# Substitutions at the interface between a three-helix minibinder and a bacterial dCTP deaminase

## The starting interface

The target is a bacterial deoxycytidine triphosphate deaminase, and the binder is an 81-residue helical minibinder. All structures and outcomes here are computed, not measured: a structure prediction model scores the interface of each mutant, and the effect is the difference from its parent. The parent is always the best design so far, and a mutant replaces it only when predicted to be better.

Target sequence: MILTDKEIRDLCEKNDMISPFKEEALQSESYDLGIGDMVYVTDKNLRELDLKNEDTLNRLYKEYNIPDEGFLLKPKECVLVSLKEVLNIPENINAHIRPRTRFIRAGLEISSQQLNSTYHGILKIRLSNFLDVPIRIYKGLKICQIIFEELKEVPTKEKQYKNKKNATYQNEKEFRGPKLDPELQKKADEIVRQLLGD

Starting binder sequence: SAQAAANRAEIRRLQRLIRQAQALLKRVAKMENPQQRVYLRVSLYKGLRSGRQRMAALAEANGEDGSGYLNDKKDKVPTND

Here is the predicted structure of the unmutated complex.
Amino acid sequence: MILTDKEIRDLCEKNDMISPFKEEALQSESYDLGIGDMVYVTDKNLRELDLKNEDTLNRLYKEYNIPDEGFLLKPKECVLVSLKEVLNIPENINAHIRPRTRFIRAGLEISSQQLNSTYHGILKIRLSNFLDVPIRIYKGLKICQIIFEELKEVPTKEKQYKNKKNATYQNEKEFRGPKLDPELQKKADEIVRQLLGD
Amino acid sequence: SAQAAANRAEIRRLQRLIRQAQALLKRVAKMENPQQRVYLRVSLYKGLRSGRQRMAALAEANGEDGSGYLNDKKDKVPTND
Repeated sequence: MILTDKEIRDLCEKNDMISPFKEEALQSESYDLGIGDMVYVTDKNLRELDLKNEDTLNRLYKEYNIPDEGFLLKPKECVLVSLKEVLNIPENINAHIRPRTRFIRAGLEISSQQLNSTYHGILKIRLSNFLDVPIRIYKGLKICQIIFEELKEVPTKEKQYKNKKNATYQNEKEFRGPKLDPELQKKADEIVRQLLGD
Repeated sequence: SAQAAANRAEIRRLQRLIRQAQALLKRVAKMENPQQRVYLRVSLYKGLRSGRQRMAALAEANGEDGSGYLNDKKDKVPTND
């Protein structure tokens, strides 16, 4: 059954299901999600995307901060954006990302996704411009909505997303890129370790 | 009891760690490296969720209402459209 505003609010308060939580983003049976800080633009120097070679997948995009004046999504361009919210899906909840209809009608394609119970992370959403004119996108623009459904039963422990070896969007245990502020990274890692109890 | 006092001491420890994590989130928001910023936001919010749930469980083990530890509004960051 689809959760309503009261149930969504309660889970955000009790389980940090959506962080940060903002009441104005809460709708009757959904929650509006906004564009975060990051845009990922296709690397023009990549000659081929080989789906069997994860290095080409990992190097497909160049990463940029979205400027305060907005990012100009060129005609026919496809990018990824990070969402603003961190999600923590409880073990008895499934979730689905749906585009907001007004943006579909404007010619902006926004990817839909299903989220397994126990998912934790920040989503990246594909945006594609089908118009012949540029579309300017902004941090905080609410481009999609999340809908939550109660599962009939909790999935078995072995099948839960958090327990899968190859959960792409979860189970990252260390930062692998350049550490421009290694003191802050180290301090944050230690505090998180203590909060997790490991 | 000794267990109840130990549980309250652990709650106080977790509260200090939560305050430190919240302060780090403010510093992380200003970082230049966007990949590092995204990673640290995900990591810190995971820690905050765990710490709050652990405090609530410890309070309930003492026969107290733990639900107040889940309602930390300091995590709500204003966003402008």

In the starting model, the binder's first helix lies against a helix near the target's C-terminus. Binder Leu24 packs there on target Leu184, Lys187, Ala188 and Ile191, while binder Leu17 reaches target Gln194 and Leu195. The second helix carries most of the remaining contacts. Its Leu44 packs on target Ala188 and Val192, its Val42 and Tyr45 face the target's strands and a nearby loop, and its Arg52 forms a salt bridge with target Asp16. The third helix contributes little beyond Leu70, which packs on target Lys14.

## The first helix, the linking loop and the second helix

The first mutant carries Leu17 to Val, in the binder's first helix. Outcome of Leu17 to Val: predicted to destabilize the complex with the target. Both side chains pack on target Gln194 and Leu195, so the list of contacts does not change. Valine is shorter, and may simply fill this nonpolar contact less well. The parent stays as it was.

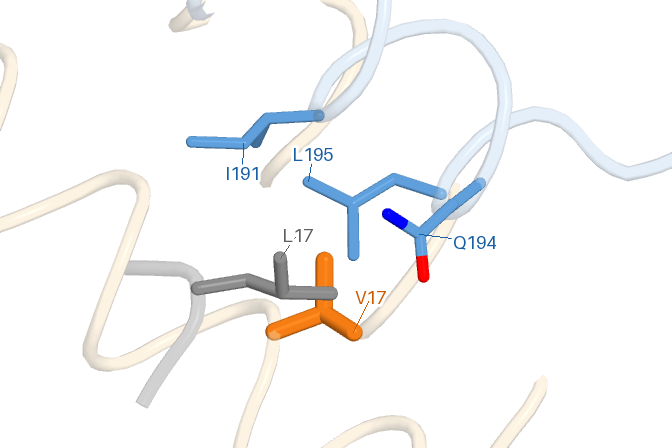
Leu17 to Val beside target Ile191, Gln194 and Leu195, with the old side chain in gray, the new one in orange and the target in blue. These views use one predicted model apiece and draw its polar contacts as dashes; some don't hold up in repeat predictions, and the text doesn't count them.

The next mutant combines Asn33 to His in the linking loop with Gln36 to His and Val38 to Ala in the second helix. The way I see it, this trio is a predicted gain for binding, and it becomes the new parent. His33 keeps its packing on target Leu180 but loses the hydrogen bond to the backbone of target Pro178. His36 keeps target Phe175 and its hydrogen bond to target Gln185, and adds packing on Leu180. Position 38 touches the target only lightly before and after. The pose also shifts, bringing binder Gln35 into a hydrogen bond with the backbone of target Leu83 and binder Tyr39 onto target His120. The wider nonpolar and aromatic contact may help, but the three substitutions cannot be separated.

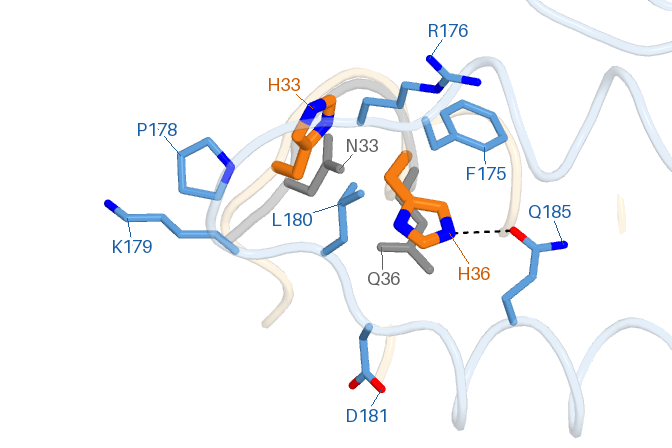
Gln36 to His and Asn33 to His near target Phe175, Leu180 and Gln185, with the old binder laid onto the new pose.

Leu17 to Met returns to the first helix. Under this substitution, the interface with the target is predicted to become weaker, and the parent is kept. Met17 packs on the same target residues as leucine, Gln194 and Leu195, and binder His33 even gains a hydrogen bond to the backbone of target Arg176. The contacts therefore do not explain the loss.

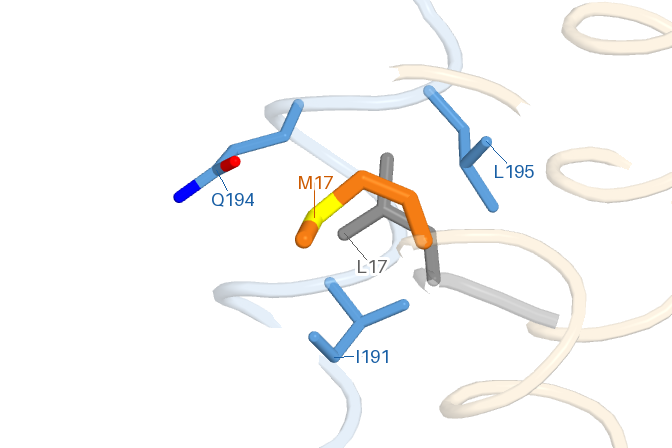
Leu17 to Met beside target Ile191, Gln194 and Leu195.

Gln53 to Arg changes a residue late in the second helix. Annotation for Gln53 to Arg: predicted, probably a neutral change. The parent stays. Neither side chain makes a steady contact with the target, which fits the small effect; the extra contacts made by binder His33, Gln35 and Val42 bring no clear benefit.

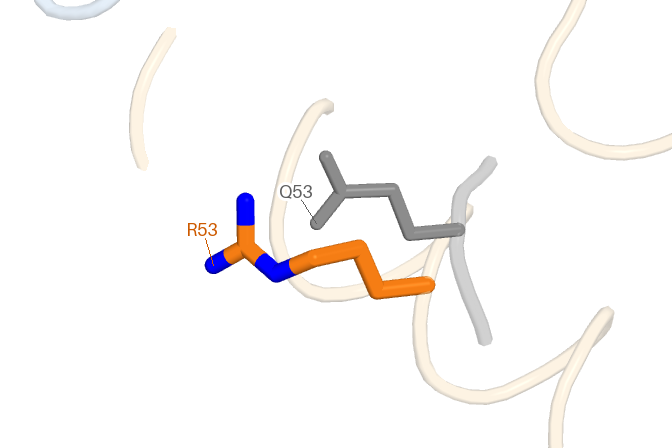
Gln53 to Arg, with no target residue close enough to be drawn.

Arg27 to Glu reverses a charge in the first helix. If it is introduced into the binder, binding to the target is predicted to stay about the same, so the parent is unchanged. Arg27 packs on target Leu184 with its positive charge close to that of target Lys187. Glu27 keeps the packing and removes the like charges, yet no salt bridge appears in their place, which may be why little is gained.

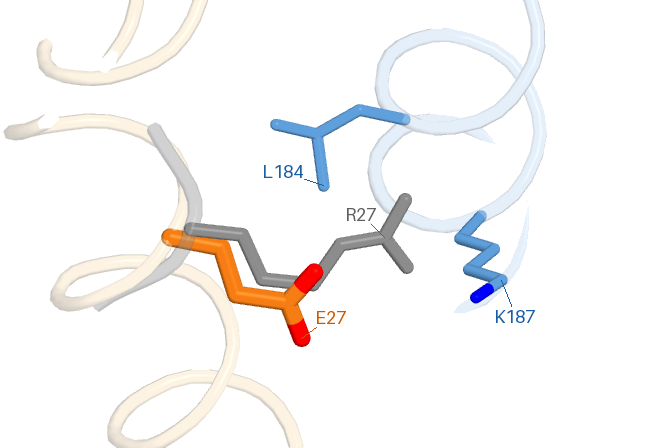
Arg27 to Glu near target Leu184 and Lys187.

## The second helix against the strands and the Asp16 loop

One mutant carries Ala38 to Arg, Leu44 to Arg and Lys46 to Thr, all in the second helix. Summed up in a word, the trio is predicted to be much worse, and the parent is retained. In the parent, Ala38 lies lightly against target Val86, Leu44 packs on target Ala188 and Val192, and Lys46 hydrogen-bonds to target Asn88 and packs on Leu196. For the mutant, the model finds no arrangement it trusts, so no new contacts can be read. Placing a charge where Leu44 meets nonpolar residues is a plausible contributor, though the trio does not isolate it.

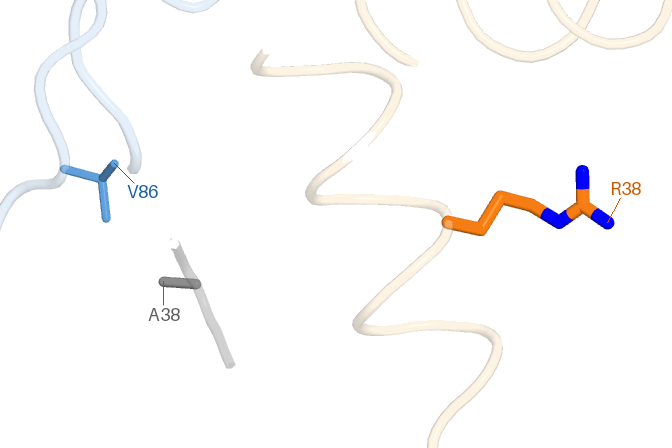
Ala38 to Arg near target Val86, with the mutant laid onto the parent's pose.

Leu14 to Ala, Glu32 to Tyr and Asp81 to Glu are spread over the first helix, the linking loop and the C-terminal tail. Outcome of the three together: predicted to destabilize the complex with the target, leaving the parent in place. Position 14 brushes target Leu195 either way, and position 81 moves from a light touch on target Lys22 to one on Pro20. Glu32 has a salt bridge with target Lys179, whereas Tyr32 has no steady contact. These changes come together, and the contacts do not show which of them matters.

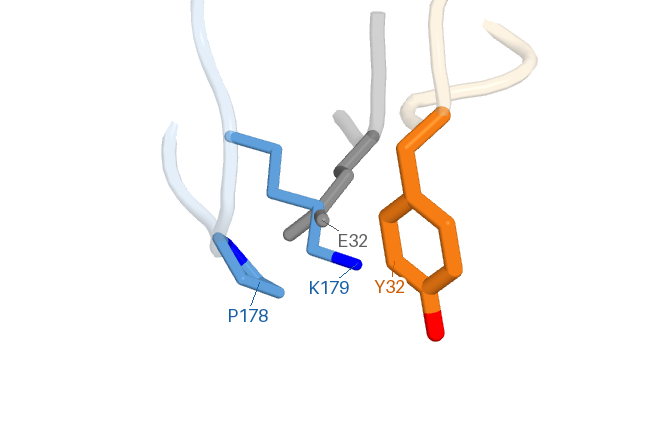
Glu32 to Tyr near target Pro178 and Lys179.

Tyr45 to Arg sits in the second helix, facing the loop that holds target Asp16. The way I see it, this substitution is a large predicted gain for binding, and it becomes the new parent. Tyr45 only grazes Asp16, while Arg45 packs on it and forms a salt bridge. Pairing opposite charges is the likely reason, and here the substitution stands alone. Binder Gln35 and Tyr39 also gain contacts, with the backbone of target Lys84 and with Val86.

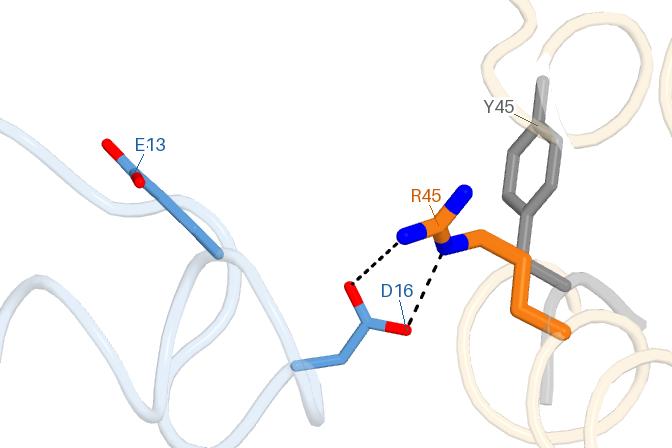
Tyr45 to Arg near target Glu13 and Asp16.

Glu32 to Tyr is tried again, now with Leu48 to Tyr and Arg54 to Lys in the second helix. Under this trio, the interface with the target is predicted to become much weaker, and the parent stands. Tyr32 still packs on target Lys179 but loses the salt bridge. Tyr48, like leucine, barely meets target Leu195. Lys54 still hydrogen-bonds to the target's backbone, at Leu195, Leu196 and Gly197 instead of Gln194 and Leu195. Binder His33 and His36 each lose a contact as well. Nothing here clearly accounts for so large a drop.

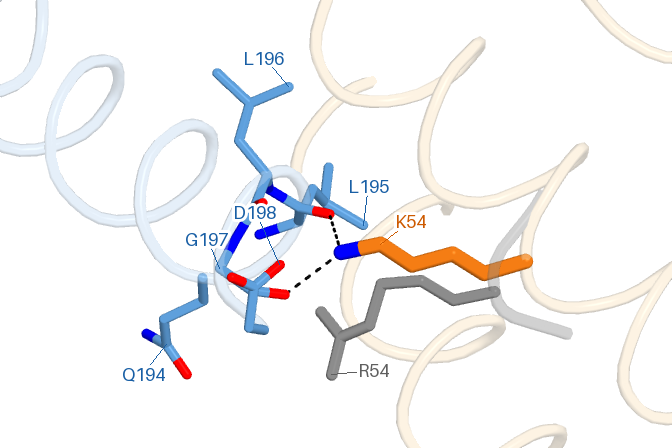
Arg54 to Lys near target Gln194, Leu195, Leu196 and Gly197.

Leu14 to Met is a single substitution in the first helix. Annotation for Leu14 to Met: predicted, probably a neutral change, with the parent kept. Both side chains are nonpolar and of similar size, and both touch the target only lightly around Leu195, so a small effect is unsurprising.

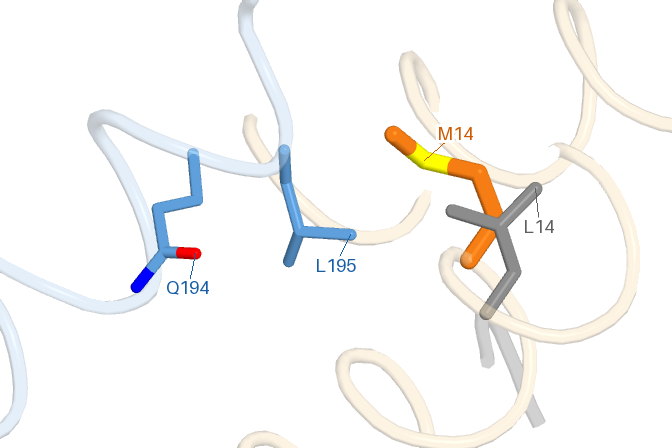
Leu14 to Met near target Gln194 and Leu195.

Met31 to His and His33 to Tyr, in the linking loop, are combined with Arg49 to Ile in the second helix. If the three are introduced into the binder, binding to the target is predicted to weaken greatly, and the parent remains. Met31 packs on target Leu184, while His31 hydrogen-bonds to the backbone of target Lys179. Tyr33 keeps the hydrogen bond to the backbone of target Arg176 but trades Leu180 for Phe175. Arg49 has a salt bridge with target Asp16 and a hydrogen bond to the backbone of Asn15; Ile49 has no steady contact. Losing that charge pairing may contribute, but the trio leaves its share open.

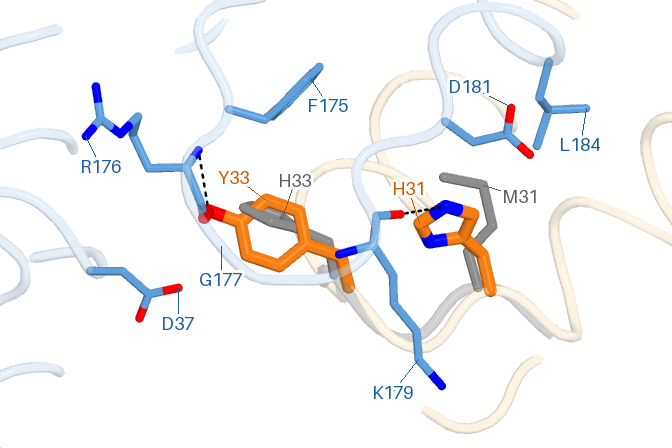
His33 to Tyr and Met31 to His near target Phe175, Arg176, Lys179 and Leu184.

The next mutant joins Arg27 to Asp in the first helix, Ala38 to Tyr in the second and Asp81 to Arg in the tail. Summed up in a word, the trio is predicted to be much worse, so the parent holds. Asp27 still packs on target Leu184. Tyr38 packs on target Val86 and Gly121, where alanine only brushes Ser19 and Val86. Arg81 loses the packing on target Pro20 and the backbone hydrogen bond to Lys22. The bulk of Tyr38 may disturb a close fit, though this cannot be separated from the other changes.

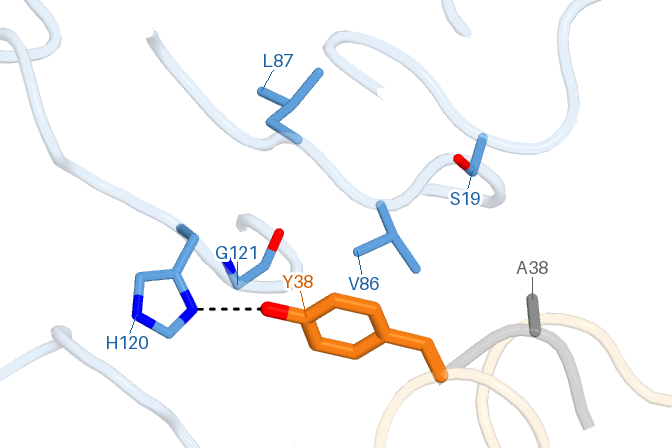
Ala38 to Tyr near target Ser19, Val86, His120 and Gly121.

## Both helices and the loop between them

Gln20 to Met lies in the first helix. Outcome of Gln20 to Met: predicted to leave the complex with the target unchanged, and the parent with it. Both side chains pack on target Ile191, which suits the neutral result.

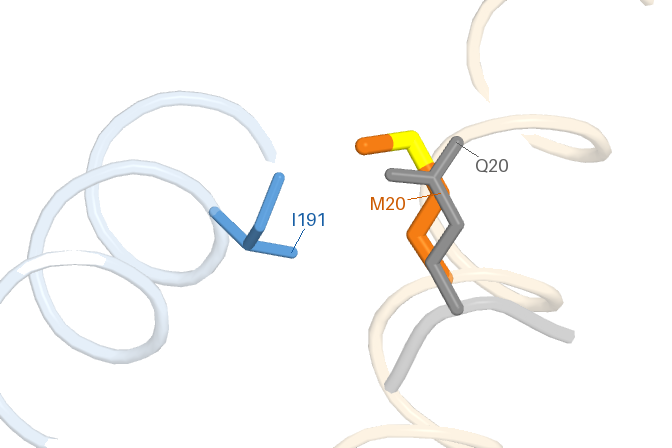
Gln20 to Met beside target Ile191.

Glu32 to Asn tests the linking loop with a single substitution. The way I see it, this is a predicted non-event for binding, and the parent stays. Asn32 loses both the packing and the salt bridge with target Lys179, while binder His36 moves from Leu180 and Asp181 onto Lys179. The salt bridge thus appears to add little, perhaps because the shorter-range contacts around it readjust.

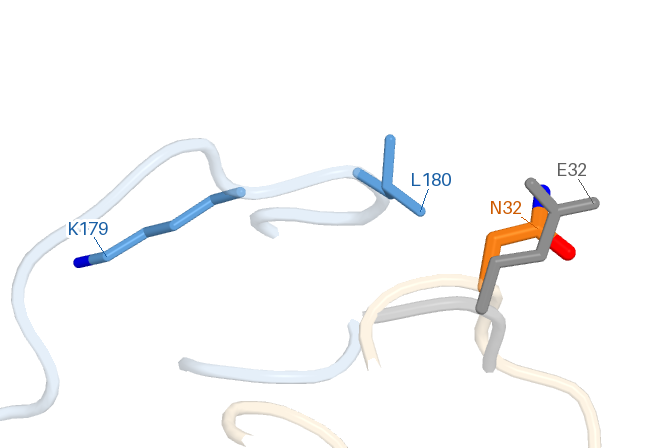
Glu32 to Asn near target Lys179 and Leu180.

Tyr39 to Asn, Val42 to Tyr and Arg54 to Trp all fall in the second helix. Under this trio, the interface with the target is predicted to become much weaker, and the parent is kept. Tyr39 packs on target Val86, His120, Gly121, Asn171 and Phe175; Asn39 has only hydrogen bonds, to His120 and Glu172. Tyr42 meets the same residues as valine: Asp16, Asn88 and His120. Trp54 packs on target Leu195 and Gly197 but gives up hydrogen bonds to the backbone of Gln194 and Leu195. Asparagine is too small to replace the broad aromatic contact of Tyr39, a likely but unisolated part of the loss.

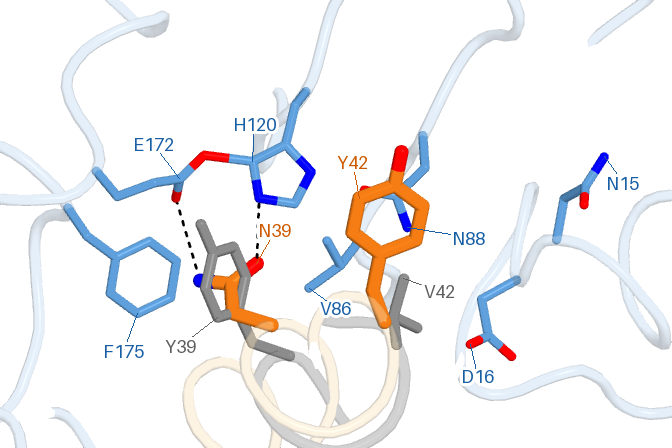
Tyr39 to Asn and Val42 to Tyr near target Asp16, Val86, Asn88, His120 and Phe175.

Arg41 to Val removes a charge from the second helix. Annotation for Arg41 to Val: predicted, probably a neutral change, and the parent stays. Arg41 has a salt bridge with target Asp16, and Val41 has no steady contact. Binder Arg45 and Arg49 also pair with Asp16, which may make a third arginine redundant.

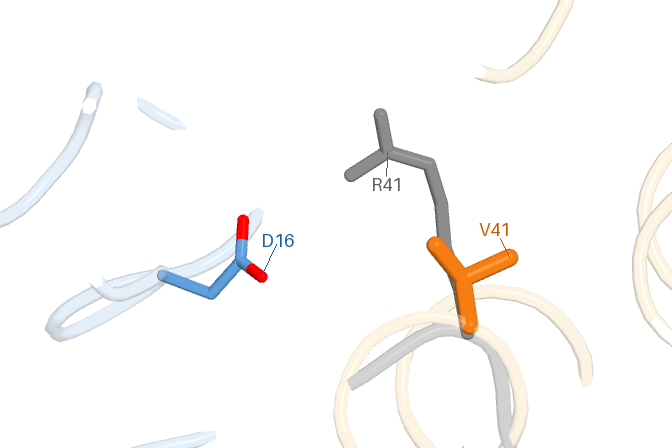
Arg41 to Val near target Asp16.

Ala21 to Trp puts a large aromatic side chain in the first helix. If it is introduced into the binder, binding to the target is predicted to weaken greatly, and the parent is retained. Ala21 barely meets target Ile191 and Leu195, whereas Trp21 packs on both and on Val192. Even so, binder Gln20 loses Ile191 and binder Glu32 loses Lys179. The added bulk probably disrupts a close fit between the helices.

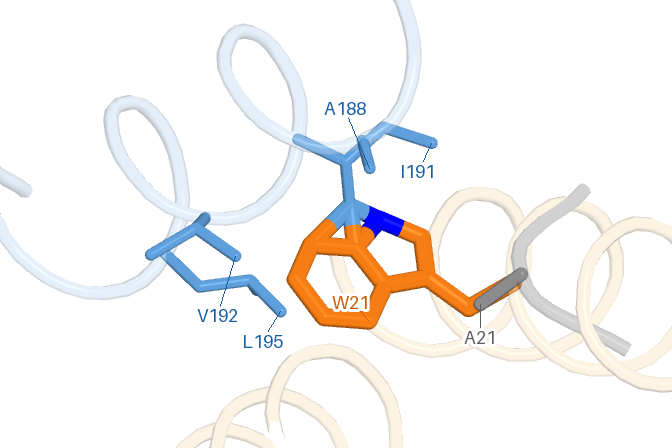
Ala21 to Trp near target Ala188, Ile191, Val192 and Leu195.

Leu17 to Tyr is the last mutant. Summed up in a word, it is predicted to be neutral, so the parent stands. Tyr17 keeps target Gln194 and Leu195 and adds Ile191, while binder Leu44 loses its packing on Val192. The gain and the loss may offset each other.

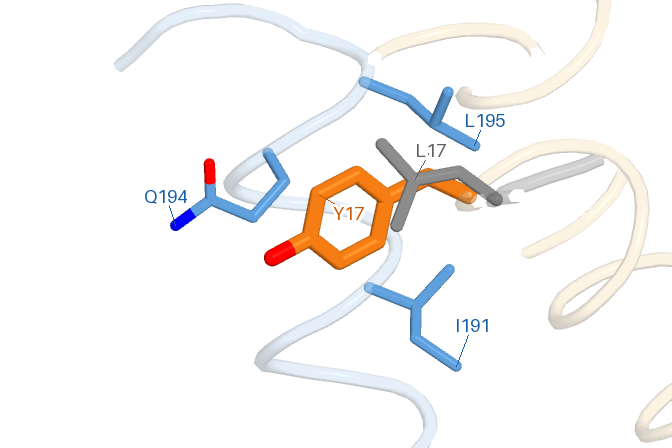
Leu17 to Tyr beside target Ile191, Gln194 and Leu195.

## The best design

The overall best is the Tyr45 to Arg mutant, which also carries Asn33 to His, Gln36 to His and Val38 to Ala. It is predicted to be far better than the starting design, with a confidently modelled interface.

Final binder sequence: SAQAAANRAEIRRLQRLIRQAQALLKRVAKMEHPQHRAYLRVSLRKGLRSGRQRMAALAEANGEDGSGYLNDKKDKVPTND

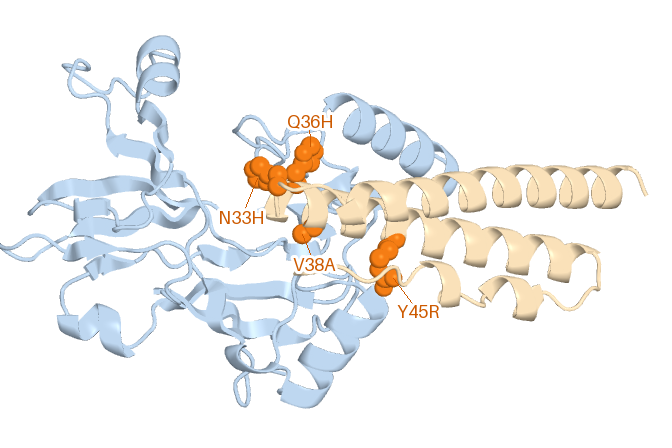
The whole final complex, with the target in pale blue, the binder in pale orange and the side chains that differ from the start as orange spheres.

## What this target wants from a binder

The predictions favor an arginine at binder position 45, where it can pair with target Asp16. This is the clearest lesson, because the substitution was made alone. Arg49 reaches the same acid and probably helps, though its loss was seen only in a group; Arg41 appears dispensable.

Against the target's C-terminal helix, the predictions favor a snug, mostly nonpolar surface. Position 17 accepts leucine or tyrosine but not valine or methionine, a pattern the contacts only partly explain. Position 21 should stay small, since tryptophan alone is costly despite its extra contacts. Leu44 looks worth keeping nonpolar, on weaker, grouped evidence. Positions 14 and 20 tolerate methionine.

Along the strands and neighboring loops, Tyr39 offers broad aromatic contact and Ala38 seems to suit a tight spot, but both inferences rest on grouped substitutions. So does the value of His33 and His36. Arg54, which hydrogen-bonds to the target's backbone, was replaced only within losing groups, so keeping it is the cautious choice.

Charge matters less elsewhere: Glu32 can become asparagine, and Arg27 can become glutamate, with little predicted change. What to avoid, then, is bulk in close-packed places and the loss of positive charge facing Asp16 without another arginine to cover it.